Binder mutations at the interface with an actinomycete PH domain-containing protein

The target is a PH domain-containing protein from Actinomycetes, or possibly one domain of it. Its site combines a glutamate-bearing strand, neighboring basic residues, and a helix that runs from small side chains into charged ones.

Target sequence: MSYGVLVSKTGHLMVETTGAGGDSDTDAALDRFQLLWGGASVPGRLTLTKLHLNYIPNRAGRGMAMLNLNLRDITEVEIGGGRVSKVVGLRTPRHVVRIRCLGAPALATEVAELVADLKRHHRRV

Starting 90-residue minibinder: SEEDYEYELEEITEEVFERAAEAEPYVVIRYRRGPPSEEDIREAIREFRRKGYRNIRVYRVGKDVVFVAFRKGNEEGKRRFEARIRRLLQ

The two are predicted to dock like this:
């Protein structure tokens, strides 16, 4: 099922390893992104749907044209950085994805809402 | 106006926050790497209010600041979260 795009904007994205936690398809994709880009801040375009955050680098590397983050794998949404520039942090079991863009607080709020909605729908009797 | 909106910054430990939060999937944003300015806090609150959230709690958790937004109609979840905080601080 395809959901409409809720946010589309340019920015810069980087990925850091945070530990050896559980595993997820998102963490595997982030491992591959790091193999290609290392710790670089990669310019590109993000799109956000109810289920995914997709990132298309301006210059695609071999073997990866798009990074896809499943919002179900996000464990925490954070904001950091100074007054001049804010950065959204999206934590997964083994990584943090850091996104710099205009309107970072609005993006963080949108993602936080979507993550909360997904966790409510995941809850079982 | 924006100046009529007040918030209370309550200090709690990471453990207290995590225990209070584990029972309810609330909308949570964490400011890391130093305290946000008062303007940053108000901007975050404005973003939540723009999405229709009216009940927002702001906590200092260690060196971080955490926003918990309770969806309209989830008053029981809000009460449980707040009650857990009080119990854990005893």
């Amino acid at each position: 099922m395809s959901y409409g795009v809720l946010v589309s904007k340019t920015g810069h994205l980087m990925v850091e390893t945070t530990g050896a936690g559980g595993d997820s398809d998102t963490d595997a994709a982030l491992d591959r992104f790091q193999l290609l880009w290392g710790g670089a801040s990669v310019p590109g375009r993000l799109t956000l749907t109810k289920l995914h955050l997709n990132y298309i680098p301006n210059r695609a590397g071999r073997g990866m044209a798009m990074l896809n983050l499943n919002l179900r794998d996000i464990t925490e949404v954070e904001i950091g950085g100074g007054r001049v520039s804010k950065v959204v942090g999206l934590r997964t079991p083994r990584h943090v994805v850091r996104i710099r863009c205009l309107g970072a607080p609005a993006l963080a709020t949108e993602v936080a809402e979507l993550v909360a909605d997904l966790k409510r729908h995941h809850r079982r009797v | 106006s924006e100046e009529d909106y007040e918030y209370e910054l309550e200090e709690i430990t990471e453990e207290v926050f995590e225990r209070a939060a584990e029972a309810e999937p609330y909308v949570v944003i964490r400011y890391r790497r130093g305290p946000p300015s008062e303007e940053d806090i108000r901007e975050a609150i404005r973003e939540f209010r723009r999405k229709g959230y009216r009940n927002i709690r702001v906590y200092r958790v260690g060196k971080d600041v955490v926003f918990v937004a309770f969806r309209k109609g989830n008053e029981e979840g809000k009460r449980r979260f707040e009650a857990r905080i009080r119990r854990l601080l005893q």

At the outset, binder Arg30 and Arg32 lie along the target strand, while the binder's second helix and the loop bearing Pro25 and Val27 meet the target helix. All structures and effects on binding are computed estimates, and none has been tested experimentally. Each round mutates the running best, and its mutations are carried forward only if the variant ranks higher.

1. Serine in place of Glu47, with leucine in place of Phe48, scores below the starting design. Glu47 rests against target Pro105 and Ala106, which the shorter serine hardly reaches, while leucine keeps the contact with target Thr109. Thinner coverage of the target helix may explain the decline.

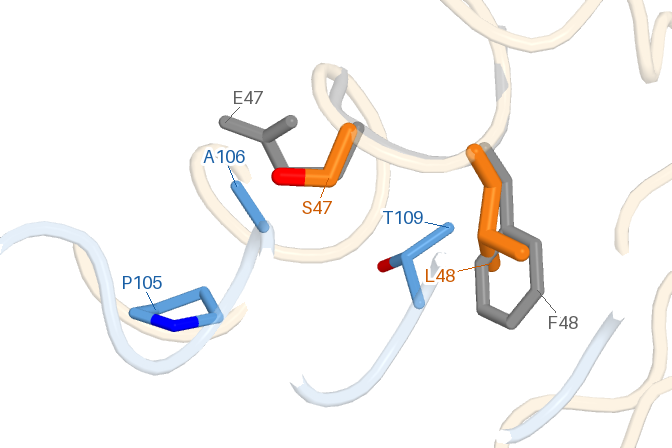
Serine in place of Glu47 and leucine in place of Phe48 near target Pro105, Ala106 and Thr109, with old side chains gray, new ones orange and target residues blue. Each close-up shows one of several predicted models, with close polar atoms joined by dashes; a bond that most other predictions lack is treated as absent in the text.

2. With alanine in place of Val27 and aspartate in place of Arg33, the design ranks higher and becomes the running best. Alanine retains target Ala112 but gives up Glu113 and Ala116. Arg33 lies near target Arg98, whereas aspartate settles against target Gly80, so relief of charge repulsion plausibly outweighs the lost packing.

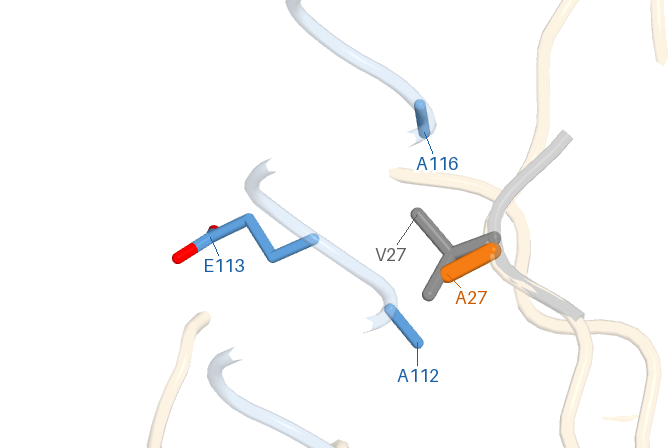
Alanine in place of Val27, beside target Ala112, Glu113 and Ala116.

3. Serine in place of Glu47 and histidine in place of Tyr53 are together inferior by the score. Serine keeps target Thr109 but loses Pro105 and Ala106, and histidine only grazes target Glu113, against which tyrosine rests. Binder Lys51 also loses its salt bridge to that glutamate; a bridge gained between binder Arg71 and target Asp117 apparently does not compensate.

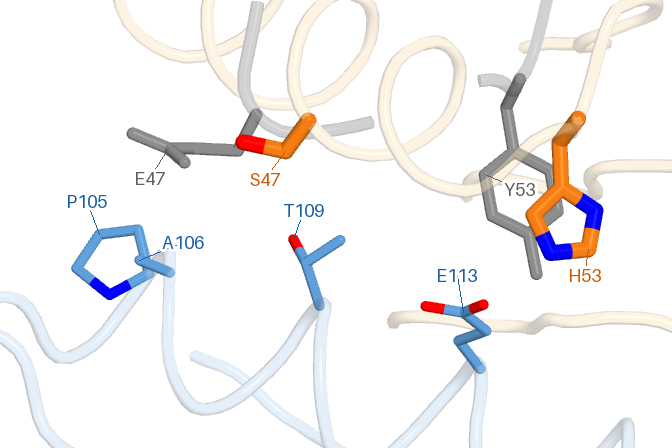
Serine in place of Glu47 and histidine in place of Tyr53, with target Pro105, Ala106, Thr109 and Glu113.

4. A variant with glutamate in place of Arg32 and serine in place of Tyr53 scores far below the running best. It cannot be placed reliably on the target. Arg32 forms salt bridges with target Glu76 and Glu78, which would probably repel a glutamate, and serine lacks the ring that meets target Glu113.

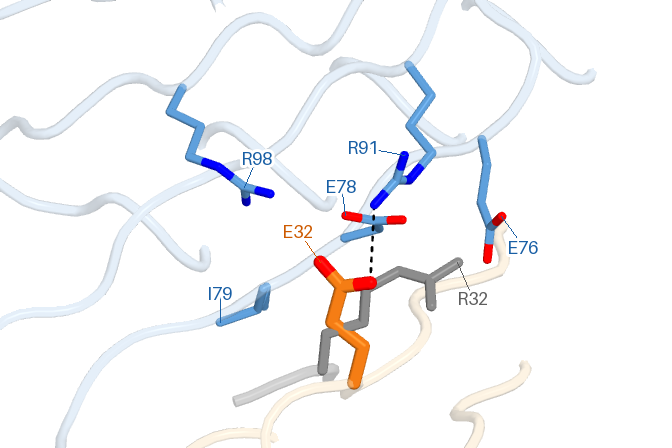
Glutamate in place of Arg32, with target Glu76, Glu78, Ile79 and Arg91.

5. Asparagine in place of Ala27, paired with tyrosine in place of Arg32, ranks far lower. The binder adopts a different pose, with position 27 leaving target Ala112 to skim His12, and its Tyr32 lying against target Val84. Losing the arginine's salt bridges may release it from the strand.

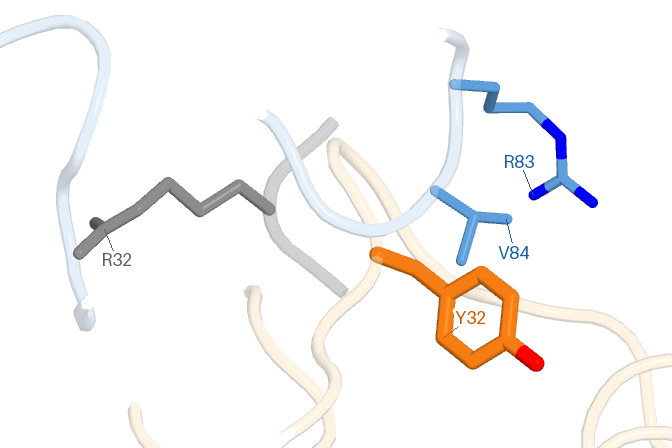
Tyrosine in place of Arg32 near target Arg83 and Val84, with the old binder laid onto the new pose.

6. This round puts isoleucine in place of Arg30 and arginine in place of Tyr31, and is far inferior by the score. No dependable arrangement emerges. In the running best, these strand residues supply a salt bridge to target Glu76 and packing against target Ile79, respectively. The mutations presumably mismatch both, offering hydrocarbon to an acid and charge to a nonpolar surface.

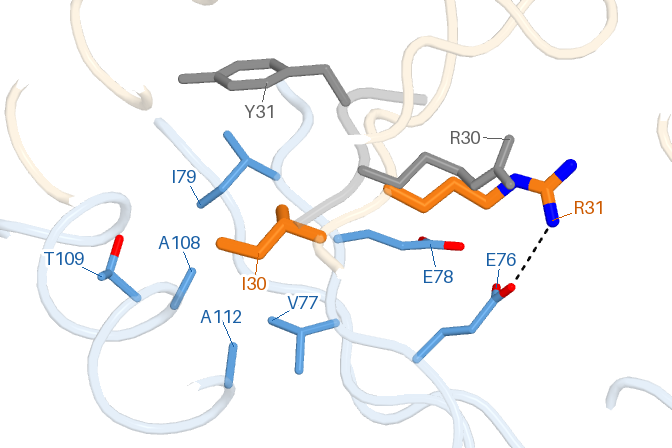
Isoleucine in place of Arg30 and arginine in place of Tyr31, with target Glu76, Val77, Glu78 and Ile79.

7. With histidine in place of Arg32 and lysine in place of Glu47, the design ranks far lower. Its placement is uncertain. Histidine, shorter and mostly neutral, is unlikely to reproduce the bridges to target Glu76 and Glu78, though lysine may also disturb the contacts around target Pro105.

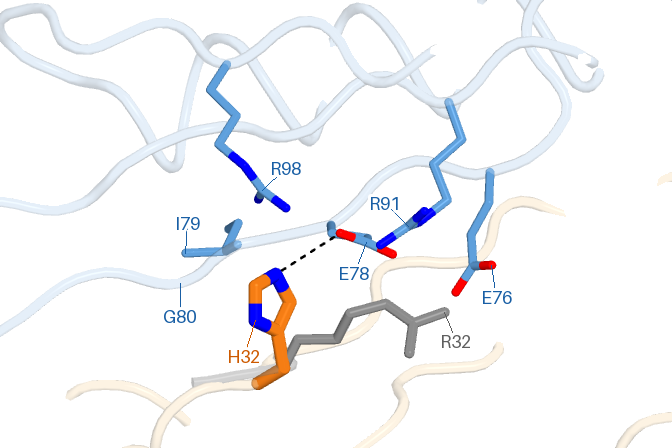
Histidine in place of Arg32, with target Glu76, Glu78, Ile79 and Arg91.

8. Tyrosine in place of both Phe17 and Asp33 scores above the running best, and both mutations are kept. Position 33 exchanges its contact with target Gly80 for hydrogen bonds to target Glu78 and Arg98, and packing against the latter. Position 17, in the first helix, makes no persistent target contact either way. Tyr33 is thus the likelier contributor, although its effect is not isolated.

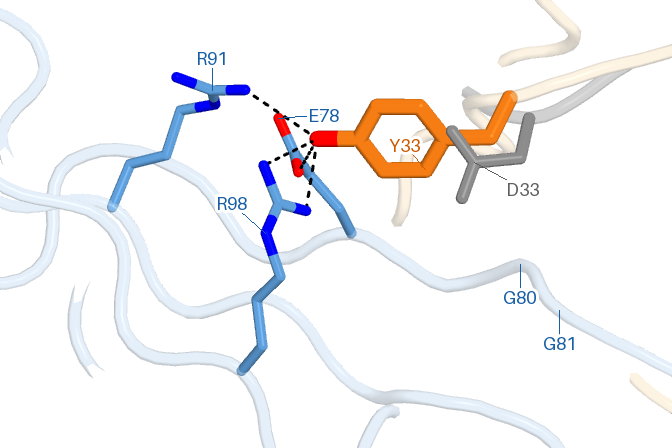
Tyrosine in place of Asp33, among target Glu78, Gly80 and Arg98.

9. Tyrosine in place of Arg30, with valine in place of Lys51, is far inferior by the score. Tyrosine preserves the backbone hydrogen bonds to target Val77 and Ile79 but loses the salt bridge to Glu76. Valine forfeits the bridges to target Glu110 and Glu113 and scarcely reaches Thr109. Backbone pairing seems unable to make up for the missing charges.

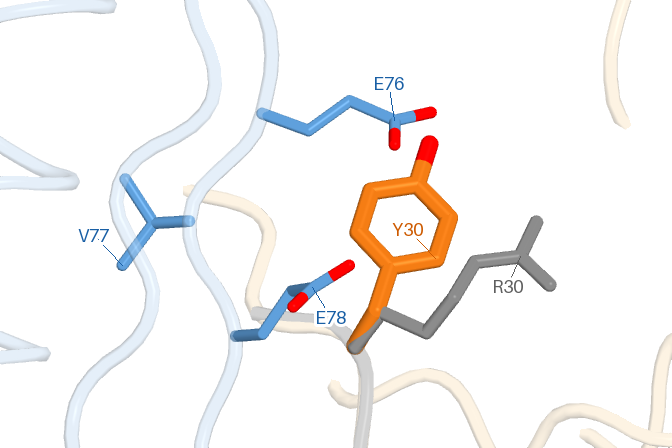
Tyrosine in place of Arg30, beside target Glu76, Val77 and Glu78.

10. A design with lysine in place of Glu43 and arginine in place of Lys51 scores far below the running best. Position 43 largely withdraws from target Pro105, while arginine keeps both salt bridges but no longer packs against target Glu113. These modest changes do not readily explain so large a drop.

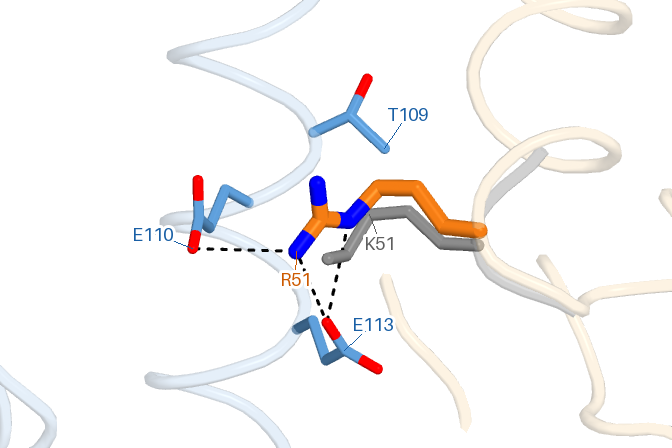
Arginine in place of Lys51, with target Thr109, Glu110 and Glu113.

11. Aspartate in place of Glu24 and asparagine in place of Phe48 together rank far lower. The modeled complex is unreliable. Glu24 has no lasting target contact, whereas Phe48 lies against target Thr109, so exchanging that ring for a small polar group is the more suspect change.

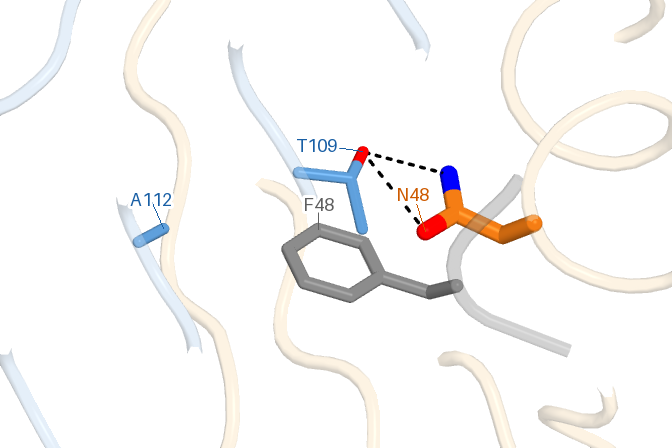
Asparagine in place of Phe48, with target Thr109 and Ala112.

12. With glutamate in place of Ala27 and aspartate in place of Tyr33, the variant is superior by the score and becomes the running best. Position 27 shifts from target Ala112 to Glu113 and Ala116, and forms a salt bridge with target Arg120 despite the nearby Asp117. Aspartate surrenders the tyrosine's hydrogen bonds and only brushes target Gly80 and Gly81. The glutamate's new contacts plausibly outweigh that loss.

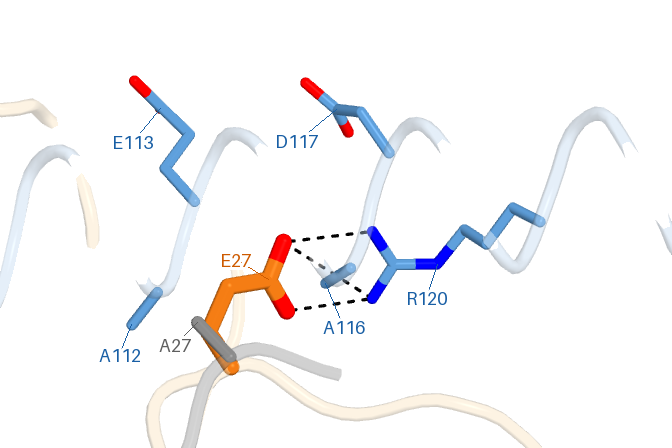
Glutamate in place of Ala27, among target Glu113, Ala116, Asp117 and Arg120.

13. Glutamate in place of Ala23, with glutamine in place of Glu27, scores far below the running best. Where this variant sits is unclear. Neutral glutamine cannot form the salt bridge to target Arg120, and the other mutation may disturb the hydrogen bond from the binder's backbone to target Arg123.

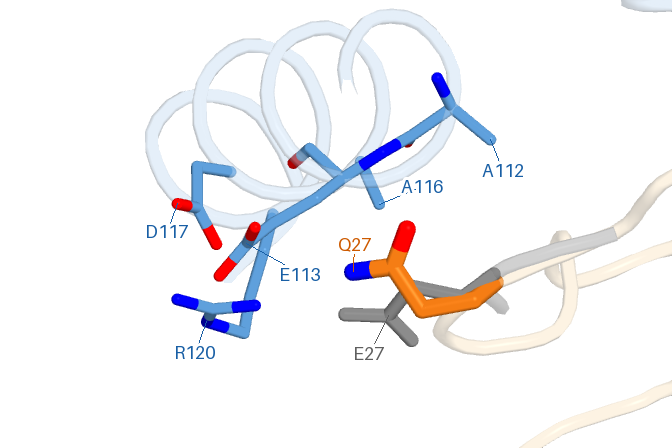
Glutamine in place of Glu27, with target Glu113, Ala116, Asp117 and Arg120.

14. Leucine in place of Asp33 and lysine in place of Glu43 give a design far inferior by the score. It finds no convincing position. Asp33 has little target contact to lose, while Glu43 touches target Pro105. Lys43 also appears in round 10, which casts suspicion on the charge reversal without isolating it.

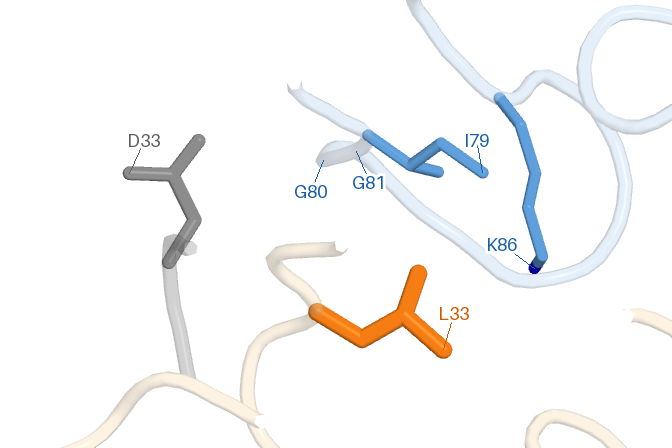
Leucine in place of Asp33 near target Gly80, Gly81 and Lys86, with the variant laid onto the earlier design's pose.

15. With glutamine in place of Glu24 and valine in place of Asp40, the design ranks far lower. Its orientation is unresolved. Glu24 only skims target Arg123, but Asp40, in the second helix, forms a salt bridge with target Lys86, and losing this is the likelier cause.

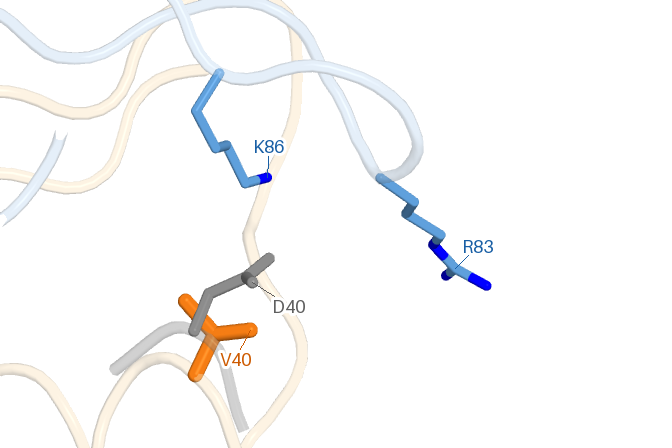
Valine in place of Asp40, with target Arg83 and Lys86.

16. Tyrosine in place of Arg32, now with glutamine in place of Ser37, scores far below the running best. No trustworthy complex results. Tyrosine cannot replace the charge that pairs with target Glu76 and Glu78, and the longer glutamine may upset the loop's hydrogen bond to target Arg83.

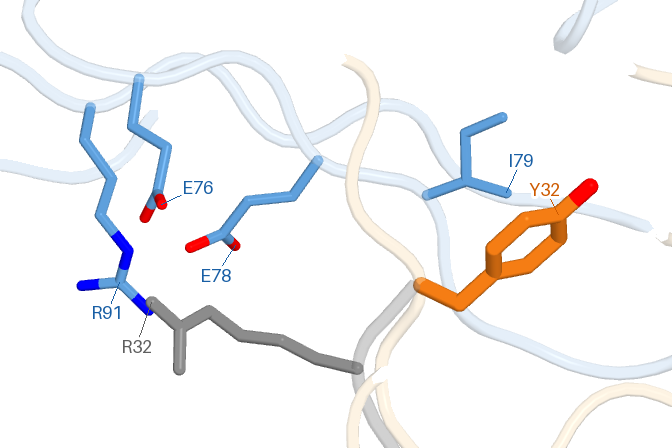
Tyrosine in place of Arg32 near target Glu76, Glu78 and Ile79, with the variant laid onto the earlier design's pose.

17. The combination of glycine in place of Asp33 and leucine in place of Phe48 is far inferior by the score. Glycine loses the faint contacts with target Gly80 and Gly81, while leucine still meets target Thr109. Elsewhere, binder Ala23 and Pro25 lose their backbone hydrogen bonds to target Arg123 and Arg120. A more flexible loop or a smaller helix side chain may alter how the binder is seated.

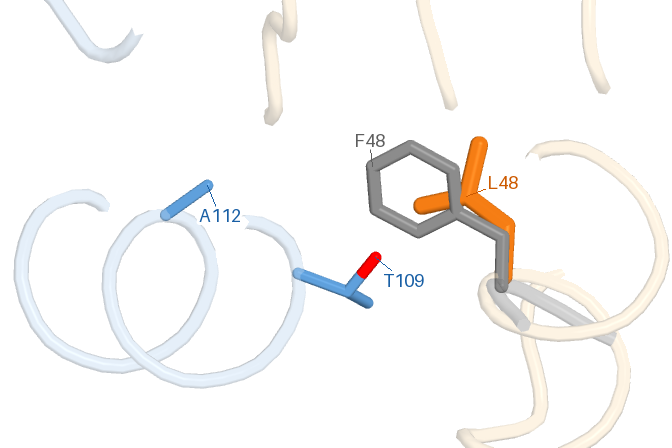
Leucine in place of Phe48, beside target Thr109 and Ala112.

18. Lysine in place of Arg30, with tyrosine in place of Arg71, ranks far lower. The variant's position is in doubt. Lysine keeps the charge but may not match arginine's reach toward target Glu76, and tyrosine removes the fourth strand's salt bridge to target Asp117. Either could be responsible.

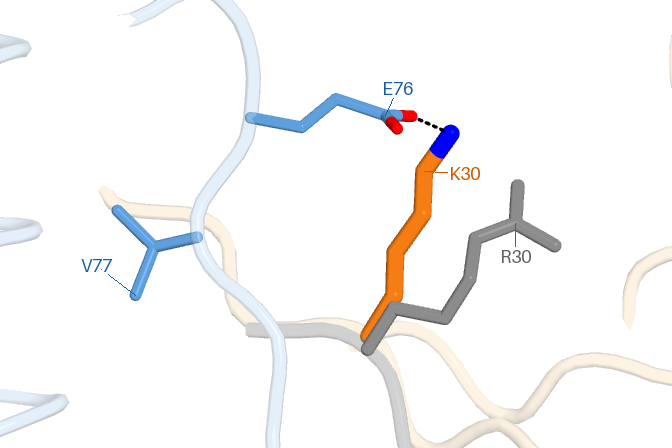
Lysine in place of Arg30, with target Glu76 and Val77.

The best design overall comes from round 12, and carries tyrosine in place of Phe17, glutamate in place of Val27 and aspartate in place of Arg33. It ranks far higher than the start, and its interface is predicted with confidence.

Final sequence: SEEDYEYELEEITEEVYERAAEAEPYEVIRYRDGPPSEEDIREAIREFRRKGYRNIRVYRVGKDVVFVAFRKGNEEGKRRFEARIRRLLQ

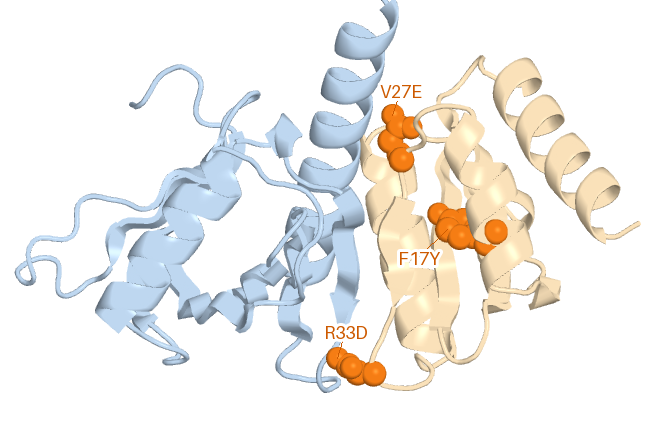
The whole final complex, with the target pale blue, the binder pale orange and side chains that differ from the start as orange spheres.

Along the target strand, the predictions favor backbone pairing with Val77 and Ile79, supported by binder arginines at 30 and 32 facing target Glu76 and Glu78. Binder Ile29 and Tyr31 provide nonpolar cover for target Ile79. Nearby, they favor an acid at 40 for target Lys86, a small hydrogen-bonding residue at 37 for target Arg83, and aspartate or tyrosine at 33, where arginine meets a like charge.

Along the target helix, the favored binder has glutamates at 43 and 47 against target Pro105, aromatic rings at 48 and 53 against target Thr109 and Glu113, and lysine at 51 for target Glu110 and Glu113. Binder Arg71 and Glu27 pair with target Asp117 and Arg120, beside backbone hydrogen bonds from binder Ala23 and Pro25. Because mutations come in pairs, these individual preferences remain inferences. For predicted binding, the changes to avoid are neutralizing or reversing the paired charges, replacing either arginine at 30 or 32, and shrinking the side chains at 47, 48, 51 and 53.